The target is an Hsp20/alpha crystallin family protein from Actinomycetota.

Target sequence: MPRRDLYVDWSRTRYVTRRESGFSPNIDVYYCGEPQRAIVKVDLAGVKLSEVGIEVSGRHLAIIGERHVQETEGRVYQQVEIPSGQFRRVVEFQVEVDAEAASATYEDGILRIELPLRDPSETTRRVPIGRK

Starting antibody Fv, numbered sequentially along each chain (H: heavy, L: light; target residues unprefixed): VH: EVQLVQSGAEVKKPGSSVKVSCKASGGSLNDYSFSWVRQAPGQGLEWMGGISPLIGTTNYAQKFQGRVTITADESTSTAYMELSSLRSEDTAVYYCARRKFEGPGDGVESWGQGTLVTVSS VL: NFMLTQPHSVSESPGKTVTISCTRSSGSIGRGSVYWYQQRPGSAPTTVIYRNTKRPSGVPDRFSGSIDSSSNSASLTISGLKTEDEADYYCQSRDSSRGLSVFGGGTKLTVL

Computed backbone of the complex, before any changes:
Amino acid sequence: MPRRDLYVDWSRTRYVTRRESGFSPNIDVYYCGEPQRAIVKVDLAGVKLSEVGIEVSGRHLAIIGERHVQETEGRVYQQVEIPSGQFRRVVEFQVEVDAEAASATYEDGILRIELPLRDPSETTRRVPIGRK
Amino acid sequence: EVQLVQSGAEVKKPGSSVKVSCKASGGSLNDYSFSWVRQAPGQGLEWMGGISPLIGTTNYAQKFQGRVTITADESTSTAYMELSSLRSEDTAVYYCARRKFEGPGDGVESWGQGTLVTVSS
Amino acid sequence: NFMLTQPHSVSESPGKTVTISCTRSSGSIGRGSVYWYQQRPGSAPTTVIYRNTKRPSGVPDRFSGSIDSSSNSASLTISGLKTEDEADYYCQSRDSSRGLSVFGGGTKLTVL
């Protein structure tokens, strides 16, 4: 079966340059009960999980890493919309979270982070009796 | 692999301040968290505080609250610790330590060489 | 707001096993991640255990860390002791949510 050759008239075709300029991944953040926890979903399709960094400080979660473009021979791009390069995203929660009890799964290009909530009353310390 | 280079030794009088620098090579400061830890002669390690530059938060040990200020300068890749109202018991080696953000992988720290601060009259 | 208590010193013979304890005074040991550091005289500390049980690359597998919730403590275990293991060892607990950290008082390990 002969191959059908397609041609592109380069004199009429608009090109784009592919660049790795970095990006901020799309996220969803929501809260669940039983147990009370925050869920952060990060759209990281095409990212190797070993290249993702996570840090919690106070009520903040930082997510960093890099999405690489697979190197190939000289391609002529008509359209470039998938962001690539380094990414950094910071999420601020409404309450303190328990980072040490956090868990994460990566499935179908979605990073899902579960962070148990701390009881707000645990951060409100009792006033010492008889103290000035 | 990554080197943290601290400023040189200092001799200070009681009541003065000291500011120790910690210059990091390689990578953006926004990829790391930094801690300051001191060790008096013959004593153990004592955590003073830390900073997460990307998040912009600082945290201090209660003992140093009000006397310590920890900052970071992304443009020079340098973290700073300033300790005020110095006393003789502040004589110590001051270390900076840097840790990559922990993901499913690493959280190993790199330590600077230490900066001796001597407080004497 | 809590302390970590370590034995002041421990000693043991080459080839034997030693365990260094790190007991938290208040709140659960599980509230933070535990780190262990080795420090030789005149040198900066180096990490031998991170996040309770994990070993950095280049640290021998004879170093292991554990958590015991019932005694509210962490432990560093060094098997097959070698003379080069003689050093000071510190535990540290980190509470990332509150941005706080505490070191234990340190343990001098002597290998006789």

Binding was never measured, and all the structures and effects described here came from a model that predicts protein structure.

## Variant 1

In the starting design, the first reference, H:R99 formed a salt bridge with target E55, while L:R98 grazed G58. The double mutation H:R99→Y + L:R98→N ranked lower and was dropped. The model could not place this variant with confidence. Loss of the charge pair with E55 was a plausible cause, although the two mutations were not tested separately.

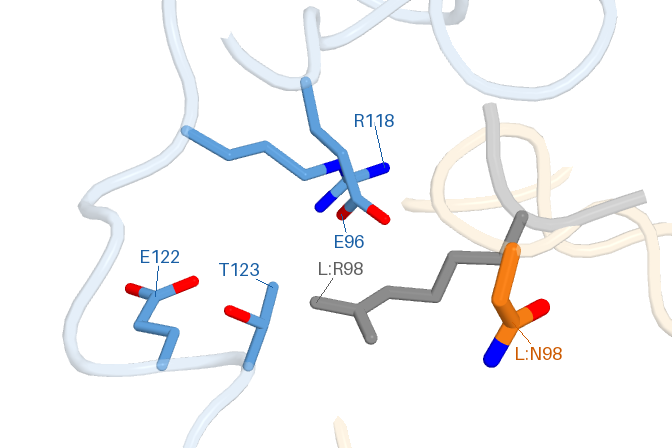
L:R98→N laid onto the reference pose, with the old side chain gray, the new one orange and target E96, R118, E122 and T123 blue. In every panel, a dashed line is a polar contact in that particular model; the description keeps to bonds found in a majority of the models.

## Variant 2

H:G103→A added a methyl group in CDR-H3, where the glycine had only brushed target V52. By the model, the variant was less likely to bind, and the reference stood. No reliable pose emerged, and the glycine's slight contact did not explain the result.

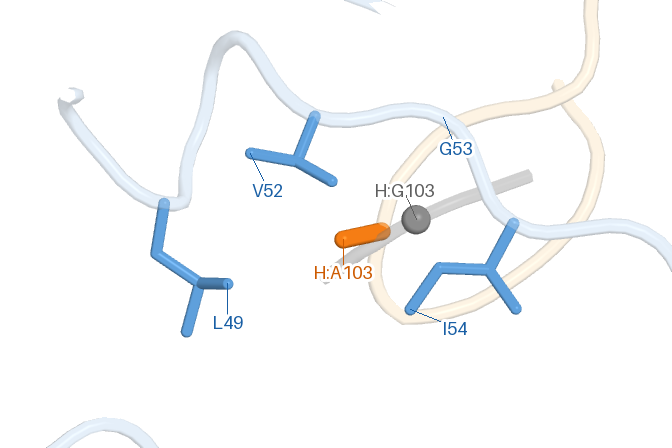
H:G103→A with target L49, V52, G53 and I54.

## Variant 3

H:N30→L replaced a CDR-H1 asparagine that lay against target R88. The modelled interface improved, and this variant became the reference. Leucine rested on the same arginine. Its nonpolar side chain may have suited the hydrocarbon stem of R88 better than a polar amide had.

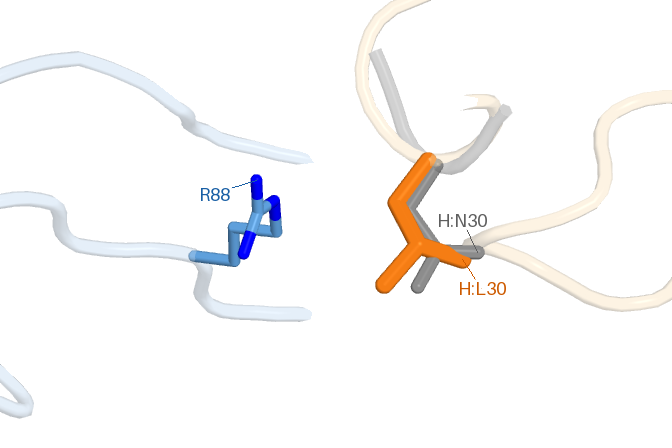
H:N30→L with target R88.

## Variant 4

Also in CDR-H1, H:S33→V removed a hydroxyl that was hydrogen-bonded to target E55. The mutation was predicted to boost binding greatly and was carried forward. Valine packed against E55 instead. Since that glutamate already had a charged partner in H:R99, filling the space beside it was probably worth more than an extra hydrogen bond.

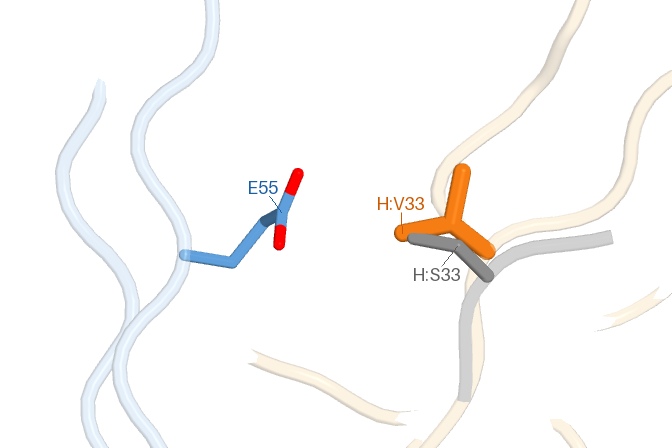
H:S33→V with target E55.

## Variant 5

H:F101→L + L:S97→Q altered both CDR3 loops. The phenylalanine had covered target G53, I54, E55, A62 and I64. The serine had made a backbone-to-backbone hydrogen bond with G58 and further bonds to the main chain of V97 and A99. The pair came out far behind in the prediction and was discarded. No dependable pose was found. Leucine may have covered the broad patch less well than a flat ring, but this variant alone could not assign the loss to either mutation.

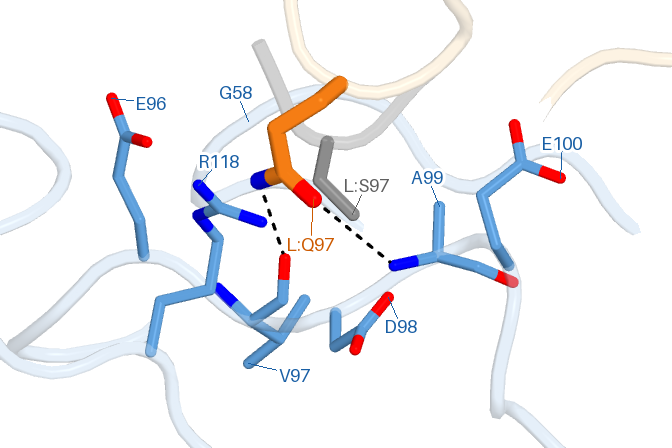
L:S97→Q with target G58, E96 to E100 and R118.

## Variant 6

H:P104→Y put an aromatic ring in place of a CDR-H3 proline that rested on target S50. The ranking hardly moved, so proline stayed. Tyrosine spread over E51, V52, G53 and I64, yet the wider contact brought no net gain, perhaps because it was offset by the loss of proline's rigidity.

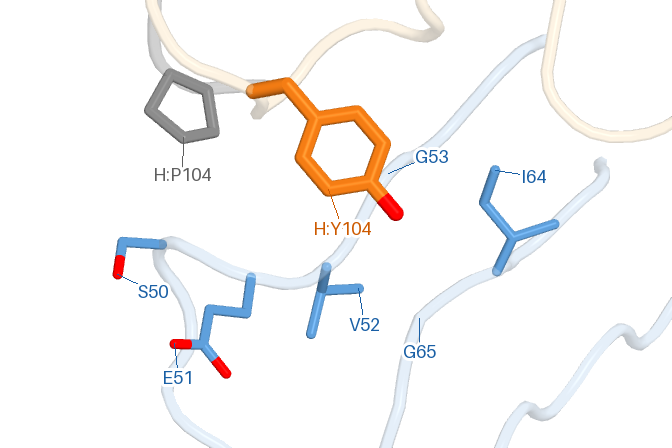
H:P104→Y with target S50 to G53, I64 and G65.

## Variant 7

H:L54→D + L:R98→H replaced a CDR-H2 leucine nestled against target R88 and V90, and an arginine near the similarly charged R118. The modelled interface deteriorated sharply, and neither mutation was kept. The binder's position became uncertain. Aspartate might in principle have paired with R88, but it was a poor chemical match for V90, and burying its charge could have been costly. The histidine's share was unknown.

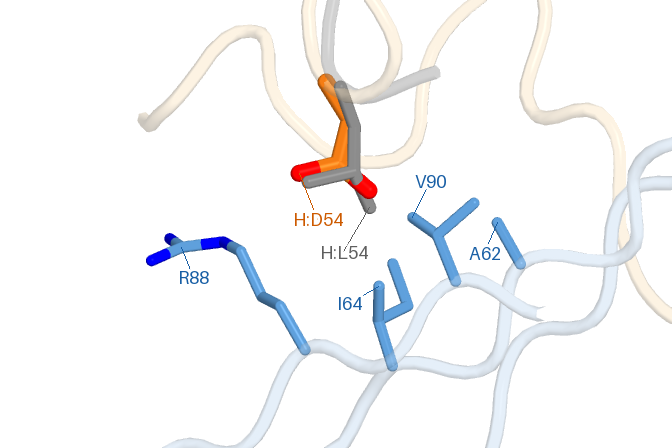
H:L54→D laid onto the reference pose, with target A62, I64, R88 and V90.

## Variant 8

L:R31→K + L:S97→Y changed an arginine that was salt-bridged to target D98 but close to R118, along with the serine bonded to the backbone of G58, V97 and A99. The variant came out about level in the prediction, leaving the reference in place. Lysine lay against E100, and tyrosine against R118 and T123. Elsewhere, L:R94 gained a salt bridge to E55, L:S96 packed against and hydrogen-bonded to E100, and L:R98 no longer sat near R118. The light chain appeared to have traded one set of contacts for another of similar worth.

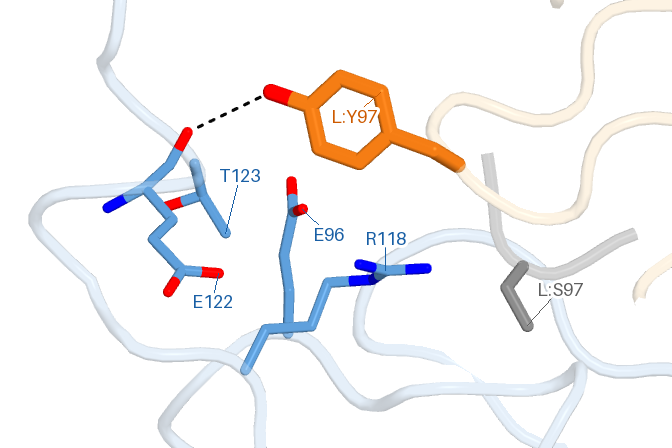
L:S97→Y, with the old binder laid onto the new pose, beside target E96, R118, E122 and T123.

## Variant 9

H:F101→K exchanged the ring lying across target G53, I54, E55, A62 and I64 for a flexible, positively charged chain. It was predicted to diminish binding severely, and phenylalanine was retained. The model settled on no convincing complex. Even with E55 nearby as a possible partner for lysine, this largely nonpolar patch seemed to need hydrophobic cover.

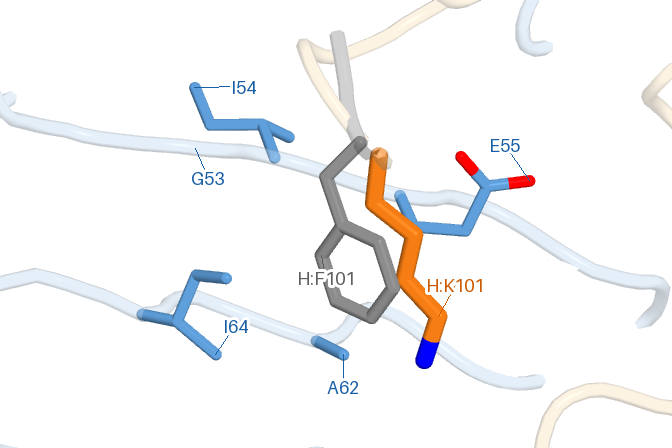
H:F101→K laid onto the reference pose, with target G53, I54, E55, A62 and I64.

## Variant 10

H:N59→D introduced a negative charge at a CDR-H2 position that just reached target S57. By the model, the variant was about as likely to bind as the reference, and it was not adopted. Aspartate made the same glancing contact, suggesting that the position was too peripheral for this change to matter.

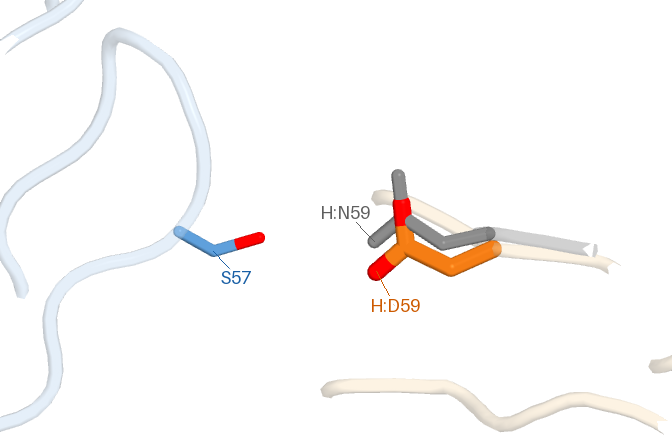
H:N59→D with target S57.

## Variant 11

H:L54→D + H:F101→E substituted acids for the leucine on target R88 and V90 and for the phenylalanine on G53 to E55, A62 and I64. This variant ranked far lower and was set aside. It yielded no trustworthy pose. Both mutations put charge where nonpolar packing had been, and the new glutamate may also have been repelled by E55, but their contributions could not be separated.

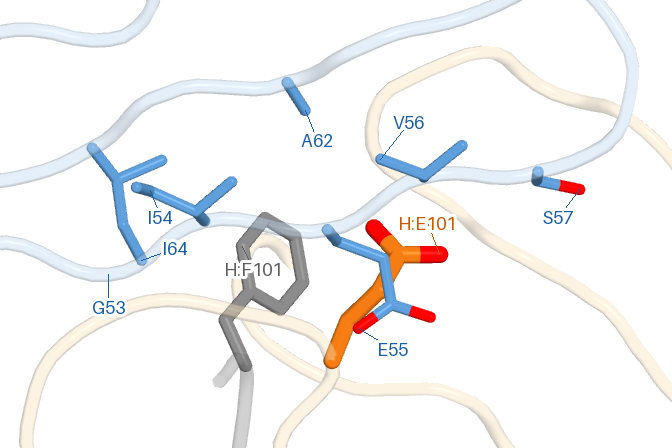
H:F101→E laid onto the reference pose, with target G53 to S57, A62 and I64.

## Variant 12

H:S52→I + H:G103→F enlarged two small residues. The serine had no consistent contact with the target, and the glycine only skimmed V52. The pair came out ahead in the prediction and became the new reference.

H:I52 lightly touched E55 and S57, whereas H:F103 packed against target L49 and I54 and formed a main-chain hydrogen bond with I54. In addition, H:I55 reached V90 and the backbone of H:E102 bonded to E55, while H:P104 eased off S50. The ring's hydrophobic contacts offered a likely explanation, though neither mutation was tested alone. Position 103 evidently had room for a large side chain, so simple crowding was an unlikely reason for the earlier result with alanine.

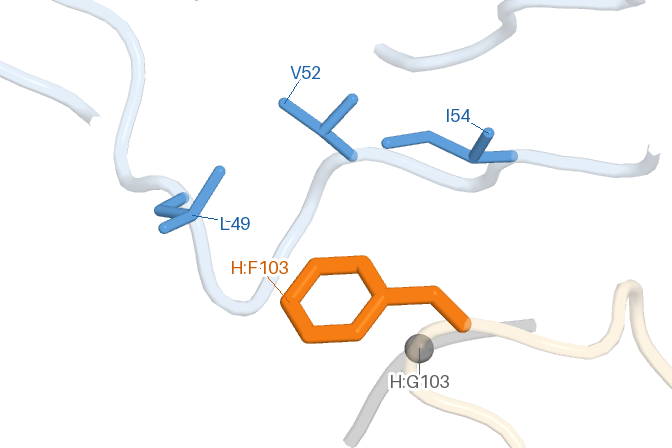
H:G103→F with target L49, V52 and I54.

## Variant 13

H:T57→I + L:S33→D replaced a threonine in faint contact with target S57 and H60, and a serine hydrogen-bonded to target E100. The model made this variant much less likely to bind, and the reference held.

Isoleucine packed against target H60, but the aspartate found no lasting partner. H:E102 and H:F103 lost their backbone hydrogen bonds to E55 and I54, respectively, and H:D106 replaced H:E102 as the acid near E55. New contacts from H:S28 to R88 and from H:F103 to A104 did not compensate. Repulsion between L:D33 and E100 may have unsettled the interface, although an effect of the isoleucine could not be excluded.

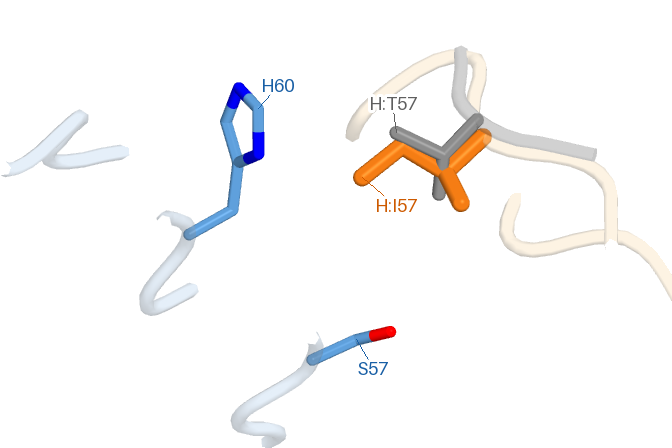
H:T57→I with target S57 and H60.

## Variant 14

H:L54→G + H:E102→L removed the side chain lying on target R88 and V90, and replaced a glutamate whose backbone bonded to I54 and E55 while its charge sat near that of E55. The modelled interface deteriorated greatly, and the pair was dropped.

The binder shifted on the target. H:L102 kept the backbone bonds and packed against E55, A99 and E100. H:G54 and H:I55 made backbone hydrogen bonds to R88, and H:I52 and H:I55 settled against E55. However, H:L30 left R88, and H:D31 lost both its salt bridge to R88 and its contact with I64. Losing this CDR-H1 grip and the packing of H:L54 probably outweighed the gains, though either mutation could have driven the shift.

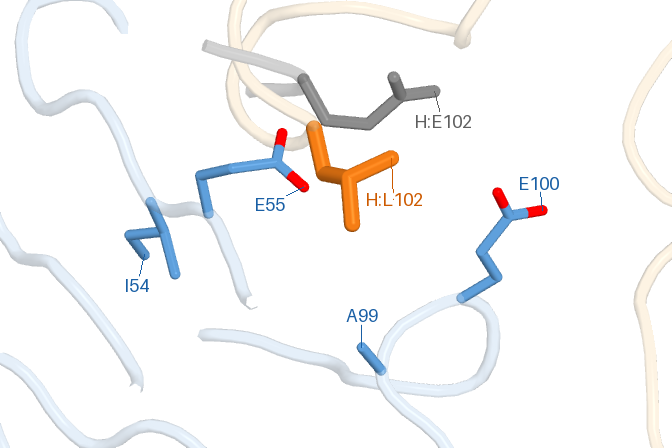
H:E102→L with target I54, E55, A99 and E100.

## Variant 15

L:S97→N changed the serine that bonded to the backbone of target G58, V97 and A99 and, in this reference, also leaned on R118. Predicted binding was essentially unchanged, and serine was kept. Asparagine preserved the contacts with A99 and R118, and gave up G58 and V97 for a hydrogen bond and packing with D98. The exchange appeared to be an even one.

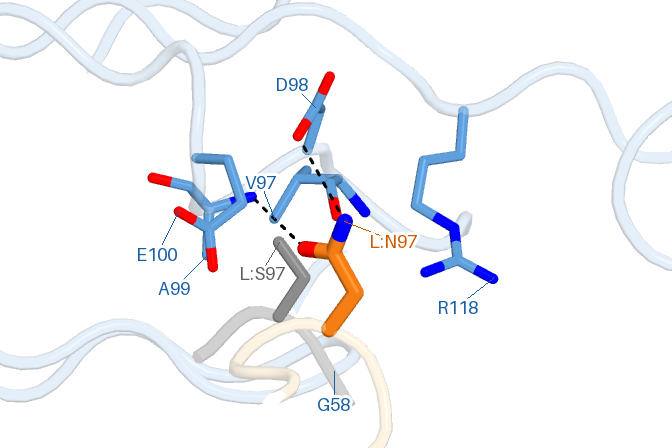
L:S97→N with target G58, V97 to E100 and R118.

## Variant 16

L:S97→Q placed a longer amide where the serine met target G58, V97, A99 and R118. It ranked about level with the reference and was not carried forward. Glutamine retained G58, V97 and R118 and bonded to D98 in place of A99, while L:R98 was no longer close to R118. This tolerance pointed to H:F101→L as the likelier cause of the loss in variant 5, although the reference had changed in between.

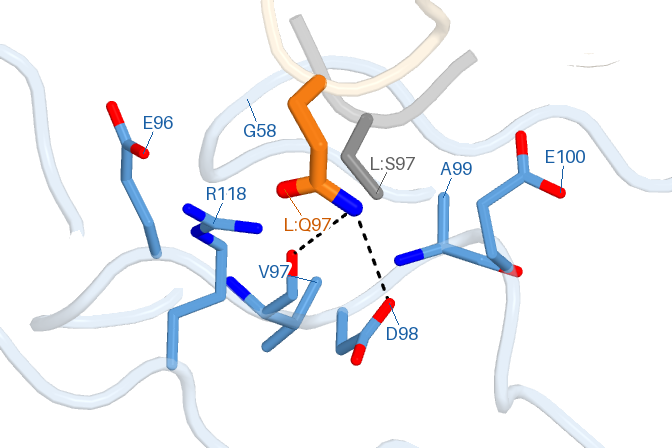
L:S97→Q with target G58, E96 to E100 and R118.

## Variant 17

H:P104→L replaced a proline that by now only grazed target S50, V52 and G53. The modelled interface neither improved nor deteriorated appreciably, and the reference remained. Leucine lay against E51, V52, G53 and I64, and L:R31 gained a salt bridge to D98. Meanwhile, H:F103 lost its packing on target L49 and its backbone bond with I54, so the gains at one position seemed to be paid for by its neighbor.

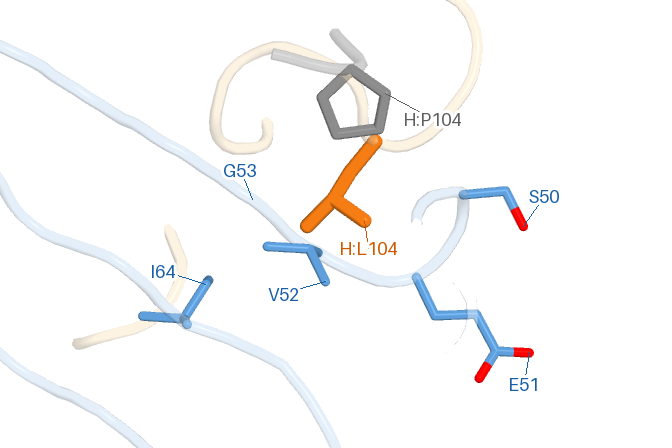
H:P104→L with target S50 to G53 and I64.

## The resulting design and its interface

The best design overall was variant 12, which carried H:N30→L + H:S33→V + H:S52→I + H:G103→F. It ranked far higher than the starting design, and its interface was predicted with confidence.

Final sequence: VH: EVQLVQSGAEVKKPGSSVKVSCKASGGSLLDYVFSWVRQAPGQGLEWMGGIIPLIGTTNYAQKFQGRVTITADESTSTAYMELSSLRSEDTAVYYCARRKFEFPGDGVESWGQGTLVTVSS VL: NFMLTQPHSVSESPGKTVTISCTRSSGSIGRGSVYWYQQRPGSAPTTVIYRNTKRPSGVPDRFSGSIDSSSNSASLTISGLKTEDEADYYCQSRDSSRGLSVFGGGTKLTVL

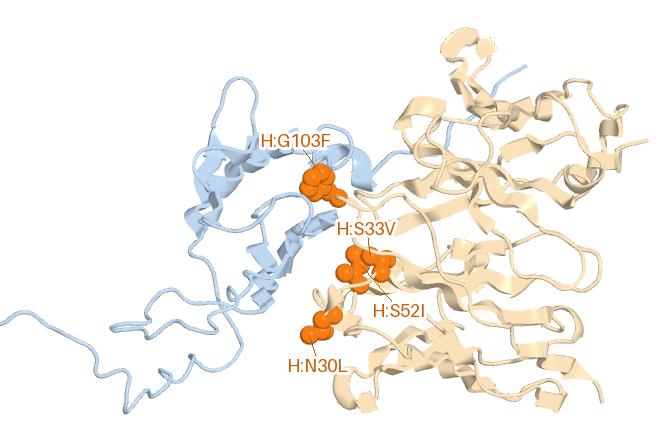
The whole final complex, with the target pale blue, the binder pale orange and the side chains that differ from the start as orange spheres.

The predictions favored a binder that laid nonpolar heavy-chain residues across the target's strands. Aromatic rings suited CDR-H3, with H:F101 over G53 to E55, A62 and I64, and H:F103 against target L49 and I54, while the backbone of H:E102 and H:F103 paired with I54. Aliphatic side chains suited the adjoining surface, with H:L54 on R88 and V90, and H:I55 on target H60, A62 and V90. The charged residues in these strands were best met by an opposite charge together with a nonpolar neighbor: H:R99 and H:V33 for E55, and H:D31 and H:L30 for R88.

In the light chain, the favored design used polar contacts, with L:S33 bonding to E100, L:D95 pairing with R118 and L:S97 engaging the backbone of the target's loops. L:S97, H:P104 and H:N59 tolerated replacement without predicted benefit, even where contact widened. The model most clearly disfavored lysine at H:F101 and, less strongly, alanine at heavy-chain position 103. On the weaker evidence of paired mutations, it also argued against other replacements of the H:F101 ring, charging or removing the H:L54 side chain, giving up the H:R99 salt bridge, and placing an acid at L:S33 opposite E100.